Biochemist: The target is UPF0250 protein Q7C_1169: MTTPEQPDTLLEFPCQYPVKVMGESHADFSDLVVKIIRRHADDVSDNAVRTRQSSGGKYSSVTVTITATSKAQLDAIYQDLTAEPRVKYAL

The starting nanobody is: QLQLVESGGGLVQAGGSMRLSCAASGSFIDYPVGWHRQAPGKQRELVAAIHLPRTYYDDSVKGRFTISRDNTKNTVYLQMNSLKVEDTAVYYCARESDSDDVFTWYWGQGTQVTVSS

In silico complex, binder last:
Amino acid sequence: MTTPEQPDTLLEFPCQYPVKVMGESHADFSDLVVKIIRRHADDVSDNAVRTRQSSGGKYSSVTVTITATSKAQLDAIYQDLTAEPRVKYAL
Amino acid sequence: QLQLVESGGGLVQAGGSMRLSCAASGSFIDYPVGWHRQAPGKQRELVAAIHLPRTYYDDSVKGRFTISRDNTKNTVYLQMNSLKVEDTAVYYCARESDSDDVFTWYWGQGTQVTVSS
């Protein structure tokens, strides 16, 4: 009888990792997301950031592709993102 | 064309459990997939989402609902435990769109979940 496996790290580091962040649209939302991610990932270029708006324009989805170096780094990023009131969710 | 088919809904007593399934005709593997719900007179709201290894849960369901996926069956599940009357809604499976310009979801047809007291 085996316990169900729920691995939370299937990644081999370093890897390219698309951090996806959703929140209400404001002119500075993508800058806010990038600022938070840069607390833990030094090499985020402008080319790594992609923003899409919902069809009504109310929500923005920001994707920041980083070079993830460890599970601890990713966990720290997601902890800061989910603590931010303007972020609805991060995946 | 991507098609999403929900199943597993129905009538359940408060405190009970139910598992919803969402089977897709196309790939889920690189996309966020979510369960949304819409109660009568309310807007559709995101309940849970998965983009491995990350998951999201709305505060109203955290600790009670679990999203998971089976890549071999191209299926995403929502296990719902400790159900409450306020969980009554149509539940929609959704996958994030491919579009570069506009964020949206591809939606399934929905499955009714009714929780009786």

Structural biologist: All structures and outcomes here are computed predictions, with no binding measured.

Biochemist: What do the binder swaps D101S and W105M do to the strength of the complex?

Structural biologist: Nothing notable is predicted, so the start remains the working design. In CDR3, aspartate and serine at 101 both just graze target R52 and Q53. W105M gives up only a faint touch on target Y89, and binder P53 leaves target D8.

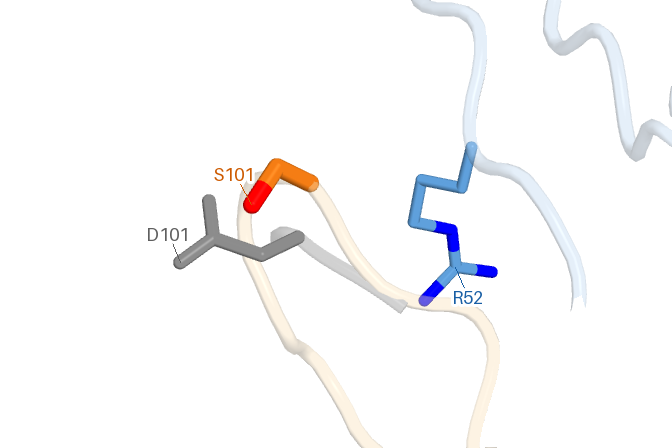
D101S near target R52, with the old side chain gray, the new one orange and the target blue. Only one of the repeated predictions is pictured each time, with dashes for its possible hydrogen bonds; only those that persist from model to model count as bonds in the text.

Biochemist: After H51I, how well does this binder bind?

Structural biologist: Far less well, by prediction. H51 in CDR2 rests against target K20 and L91. With isoleucine no reliable pose emerges, so I can only infer that histidine's flat, polar ring fits where a branched hydrocarbon doesn't.

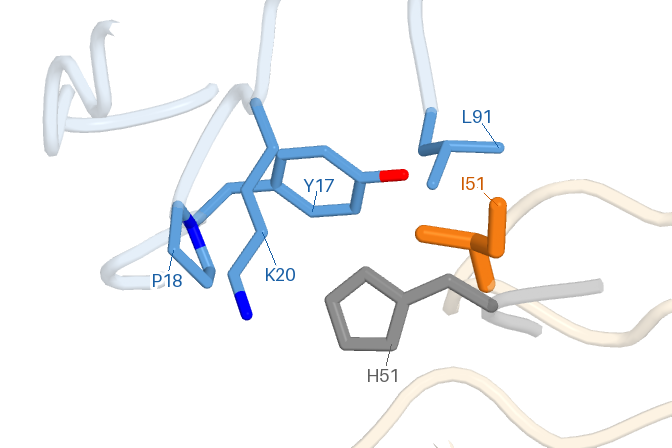
H51I with target Y17, P18, K20 and L91.

Biochemist: Which direction does binding move with A49I and R54L?

Structural biologist: Sharply downward in the prediction. In CDR2, A49 touches target L91, while R54 forms a salt bridge with target D75 and lies against Y78 and L91. The variant can't be placed with confidence. Crowding at 49 or the lost charge at 54 could be responsible.

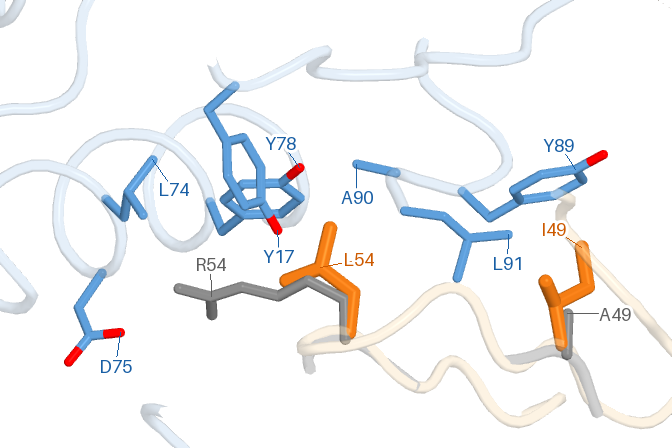
A49I and R54L laid onto the earlier pose, near target D75, Y78 and L91.

Biochemist: What does R54Y do to the complex?

Structural biologist: It is predicted to strengthen it, and this becomes the working design. Tyrosine trades the salt bridge for hydrogen bonds to target D75 and the backbone of L74 and D75, and nestles against Y17, L74 and Y78. A ring tipped with a hydroxyl seems to suit this partly greasy, partly polar patch. Neighboring binder residues also gain contacts with target Y17, K71 and Y78.

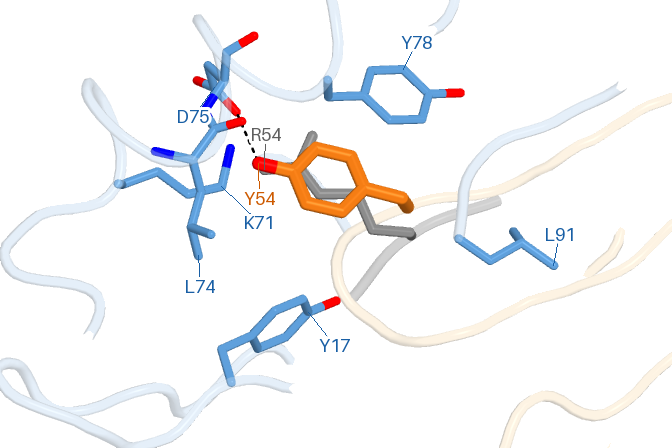
R54Y among target Y17, L74, D75 and Y78.

Biochemist: How well does it bind after F103Q?

Structural biologist: Less well, the prediction suggests. F103 in CDR3 lies against target M22, R52 and S61, and bonds backbone to backbone with Q53. Glutamine keeps everything except M22, so that hydrophobic contact probably matters.

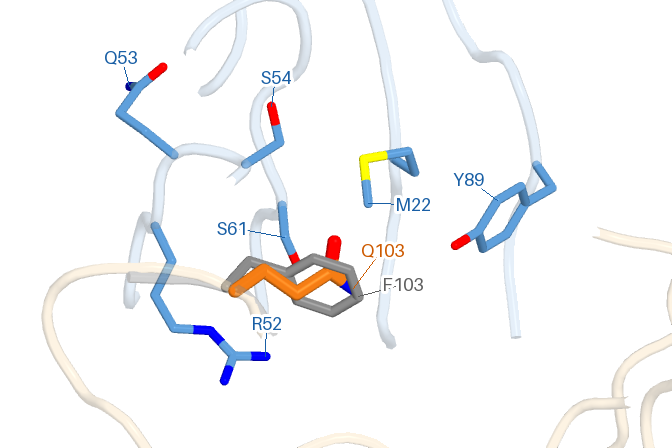
F103Q with target M22, R52, Q53 and S61.

Biochemist: Which way does binding move with I50D?

Structural biologist: Steeply downward, as modelled. Either residue only brushes target L91, but binder Y54 and T55 lose hydrogen bonds to target L74 and Y78, respectively. A charge here may disturb the nanobody's own packing beneath CDR2.

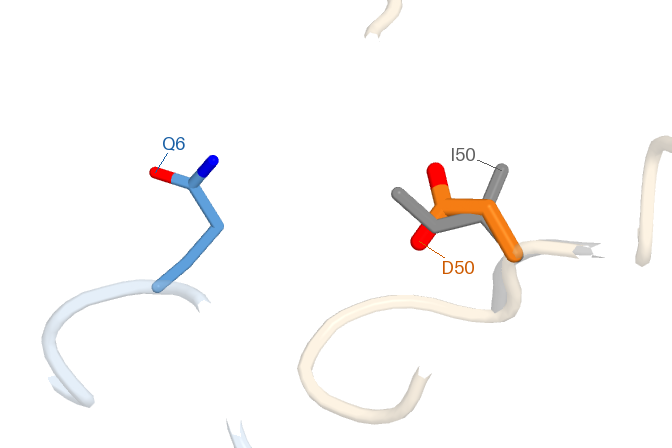
I50D with target Q6.

Biochemist: What do I50F and D98L do to the strength of the complex?

Structural biologist: They are predicted to weaken it. Their light touches on target L91 and R52 vanish and the binder shifts. Its W105 reaches target L91, but its Y54, T55 and S97 lose contacts with target Y17, Y78 and R52, respectively. This trial can't separate the two swaps.

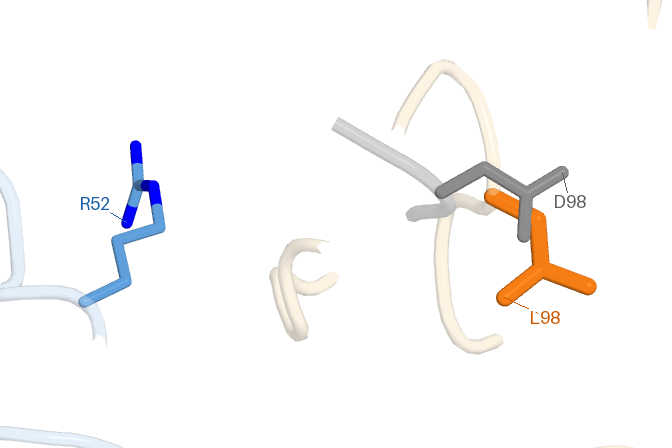
D98L near target R52.

Biochemist: After Y54L and Y56F, how well does it bind?

Structural biologist: Much less well, according to the prediction. Leucine touches target K71 and Y78 but loses tyrosine's hydrogen bonds and its packing against Y17 and L74. The ring at binder 56 moves from target Y89 to Y78 and L91. I suspect the losses at 54, though either swap could contribute.

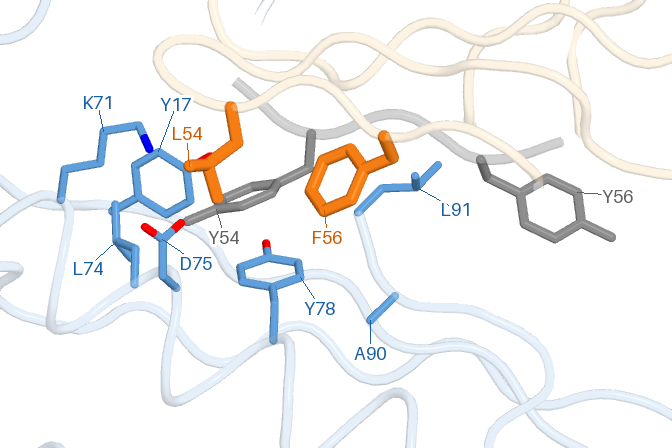
Y54L and Y56F with target K71, D75, Y78 and L91.

Biochemist: Which direction does binding move with P53L?

Structural biologist: Upward in the prediction, so the working design takes it. Leucine keeps proline's contacts with target L11, Y17 and K71 and adds a hydrogen bond from its backbone to Y17, plausibly because it has the amide hydrogen proline lacks. Binder L52 now leans on target Y17 and P18, although nearby CDR2 backbone hydrogen bonds are lost.

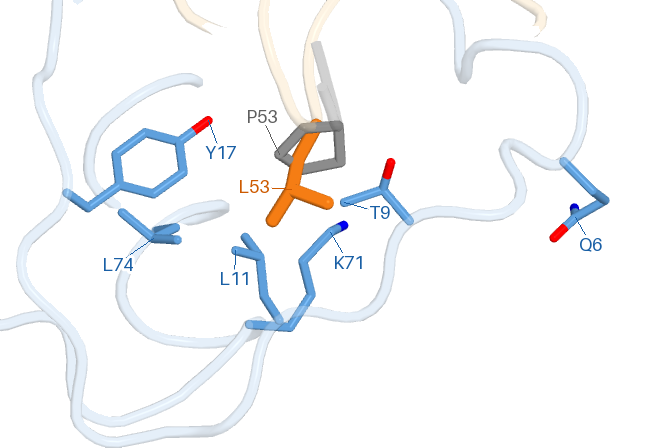
P53L with target L11, Y17 and K71.

Biochemist: What does F103P do to the complex?

Structural biologist: It weakens the modelled complex. The packing against target M22, R52 and S61 disappears, along with the backbone bond to Q53. Proline has neither an aromatic ring nor a backbone donor, which could explain both losses.

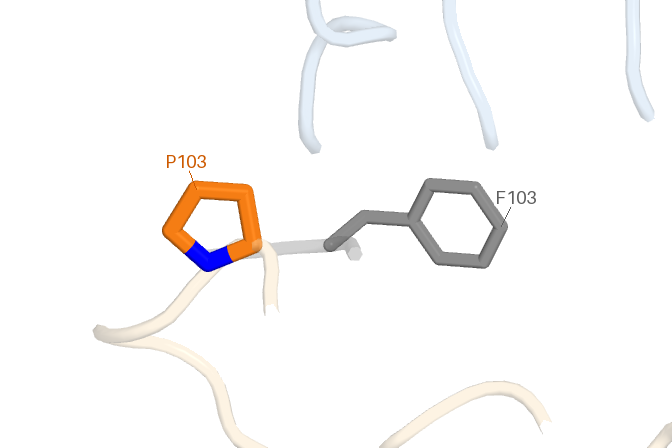
F103P, with the old binder laid onto the new pose and no target residue close enough to draw.

Biochemist: How well does it bind after Y54R?

Structural biologist: It is expected to bind less well. Arginine lies against target Y78 and L91, this time without a salt bridge to D75. Tyrosine's hydrogen bonds are gone, and binder L53 leaves target K71. A positive charge seems a poor substitute for the ring and hydroxyl.

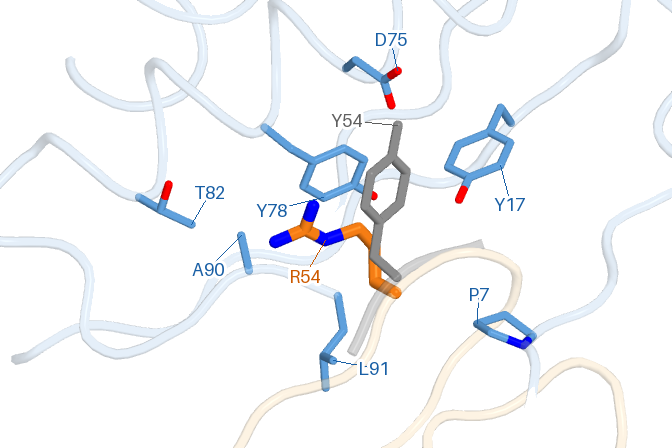
Y54R with target Y17, D75, Y78 and L91.

Biochemist: Where does binding go with Y54M and S99F?

Structural biologist: Far downward, as computed, and the pose changes. Methionine touches target L74, Y78 and L91 but makes none of tyrosine's hydrogen bonds. In CDR3, S99's backbone bonds to target R52, whereas phenylalanine finds no lasting contact. Both loops lose something, so the blame may be shared.

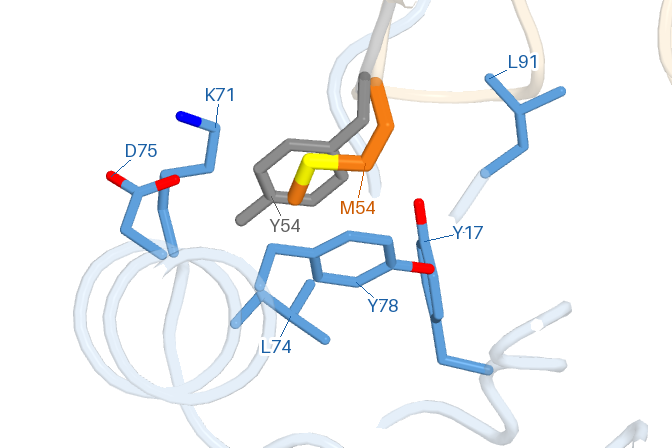
Y54M with target L74, D75, Y78 and L91.

Biochemist: What does I29H do to the strength of the complex?

Structural biologist: Nothing notable in the prediction, and it isn't kept. Neither side chain at this CDR1 position stays in touch with the target.

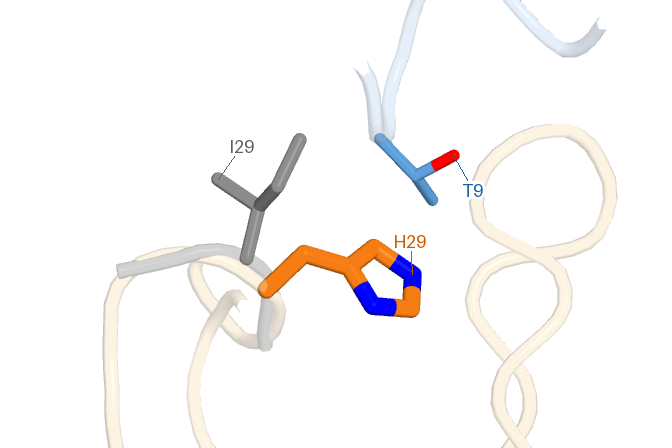
I29H with target T9.

Biochemist: After L53T, how well does this binder bind?

Structural biologist: Less well, by prediction. The binder shifts, and threonine touches target D8 and hydrogen bonds to K71, giving up L11 and Y17. Those hydrophobic side chains appear better served by leucine than by a small polar residue.

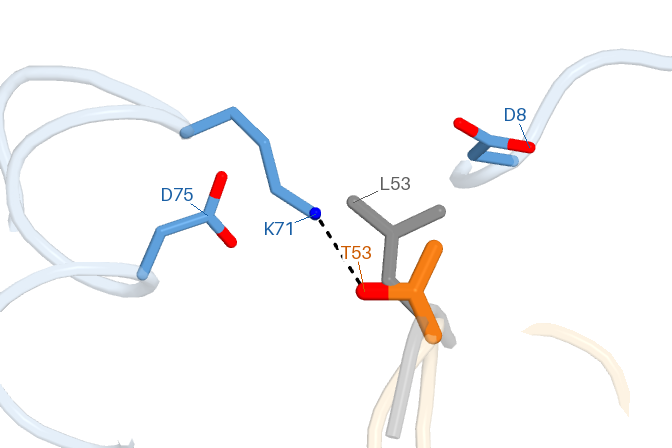
L53T near target D8, K71 and D75, with the old binder laid onto the new pose.

Biochemist: Which direction does binding move with D100P?

Structural biologist: Nowhere; predicted binding stays flat, and D100 stays. In the working design this CDR3 aspartate only skims target R52, and proline skims R50 and R52, so there seems little to lose. Binder N71 picks up target D8 without evident benefit.

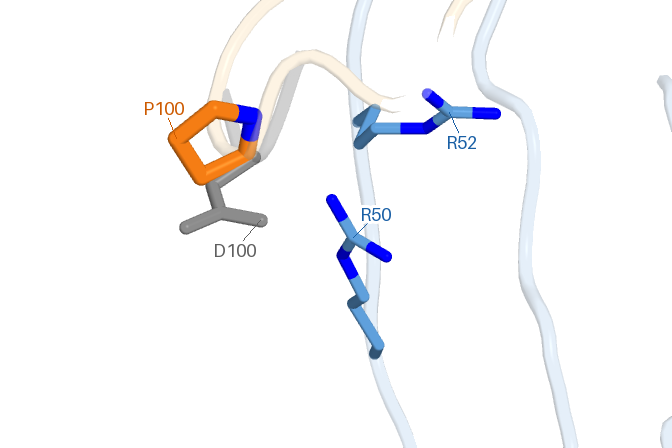
D100P beside target R50 and R52.

Biochemist: What do F28V and P32I do to the complex?

Structural biologist: They strengthen it in the prediction, and both CDR1 swaps join the working design. Isoleucine keeps proline's contact with target K20 and also reaches L91, which binder A49 releases. Binder D30's backbone now bonds to target K20, and binder H51 gains target P18 and a hydrogen bond to L91's backbone. Position 28 has no stable contact either way, so P32I is the likelier cause, but it isn't tested alone.

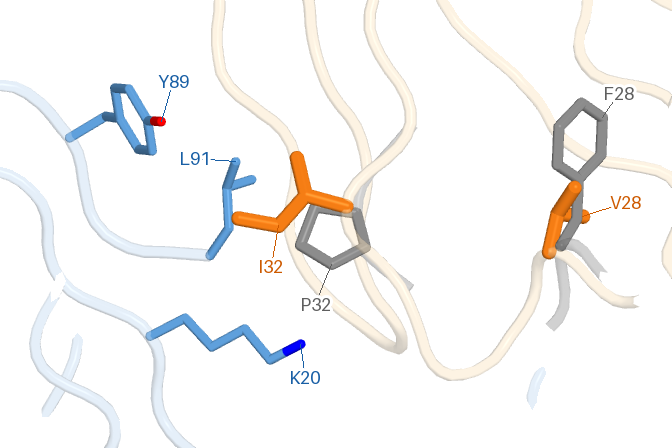
P32I and F28V with target K20, Y89 and L91.

Biochemist: How well does it bind after V28L?

Structural biologist: About as well as before, as modelled, so valine stays. Neither residue settles against the target, which may be why the extra carbon makes little difference.

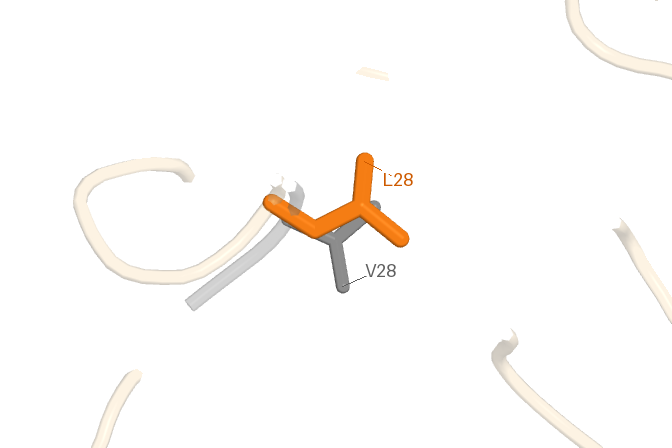
V28L, with no target residue close enough to draw.

Biochemist: Which way does binding move with L53W and Y54I?

Structural biologist: Predicted binding falls sharply. Tryptophan touches target L11, K71 and L74 and bonds to D75, but loses T9 and Y17. Isoleucine keeps only target Y78. The pose moves, and binder H51 and E96 lose packing against target P18 and K20, respectively. Bulk at 53, the missing tyrosine or both may be responsible.

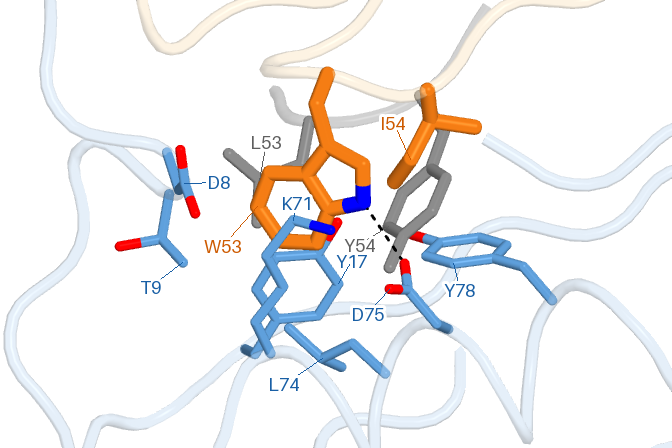
L53W and Y54I with target Y17, K71, L74, D75 and Y78.

Biochemist: Which design comes out best overall?

Structural biologist: The one carrying R54Y, P53L, F28V and P32I, predicted to bind far better than the start, with a confidently modelled interface: QLQLVESGGGLVQAGGSMRLSCAASGSVIDYIVGWHRQAPGKQRELVAAIHLLYTYYDDSVKGRFTISRDNTKNTVYLQMNSLKVEDTAVYYCARESDSDDVFTWYWGQGTQVTVSS

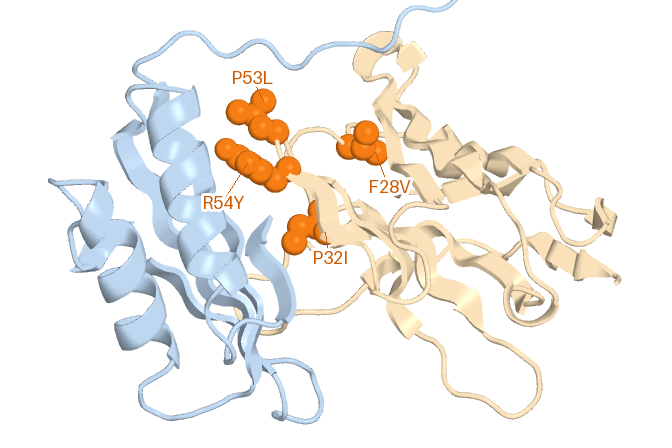
The final complex, with the target pale blue, the binder pale orange and side chains that differ from the start as orange spheres.

Biochemist: So what does this target want from a binder?

Structural biologist: In CDR2, the predictions favor tyrosine at 54, packing among target Y17, L74 and Y78 while hydrogen bonding to D75. They favor leucine at 53, against target L11 and Y17, and histidine at 51, against target P18, K20 and L91. Isoleucine at 32 in CDR1 probably helps cover those last two.

In CDR3, they favor phenylalanine at 103, with its ring on target M22 and its backbone paired with Q53. The best design also keeps binder E96 in salt bridges with target K20 and R52, and the backbones of binder S97 and S99 bonded to that arginine, though no trial isolates these.

The predictions disfavor aspartate at binder 50, isoleucine at 51, threonine at 53, and glutamine or proline at 103. Every variant that replaces Y54 also fares worse. Binder positions 28, 29, 100, 101 and 105 tolerate the swaps tried.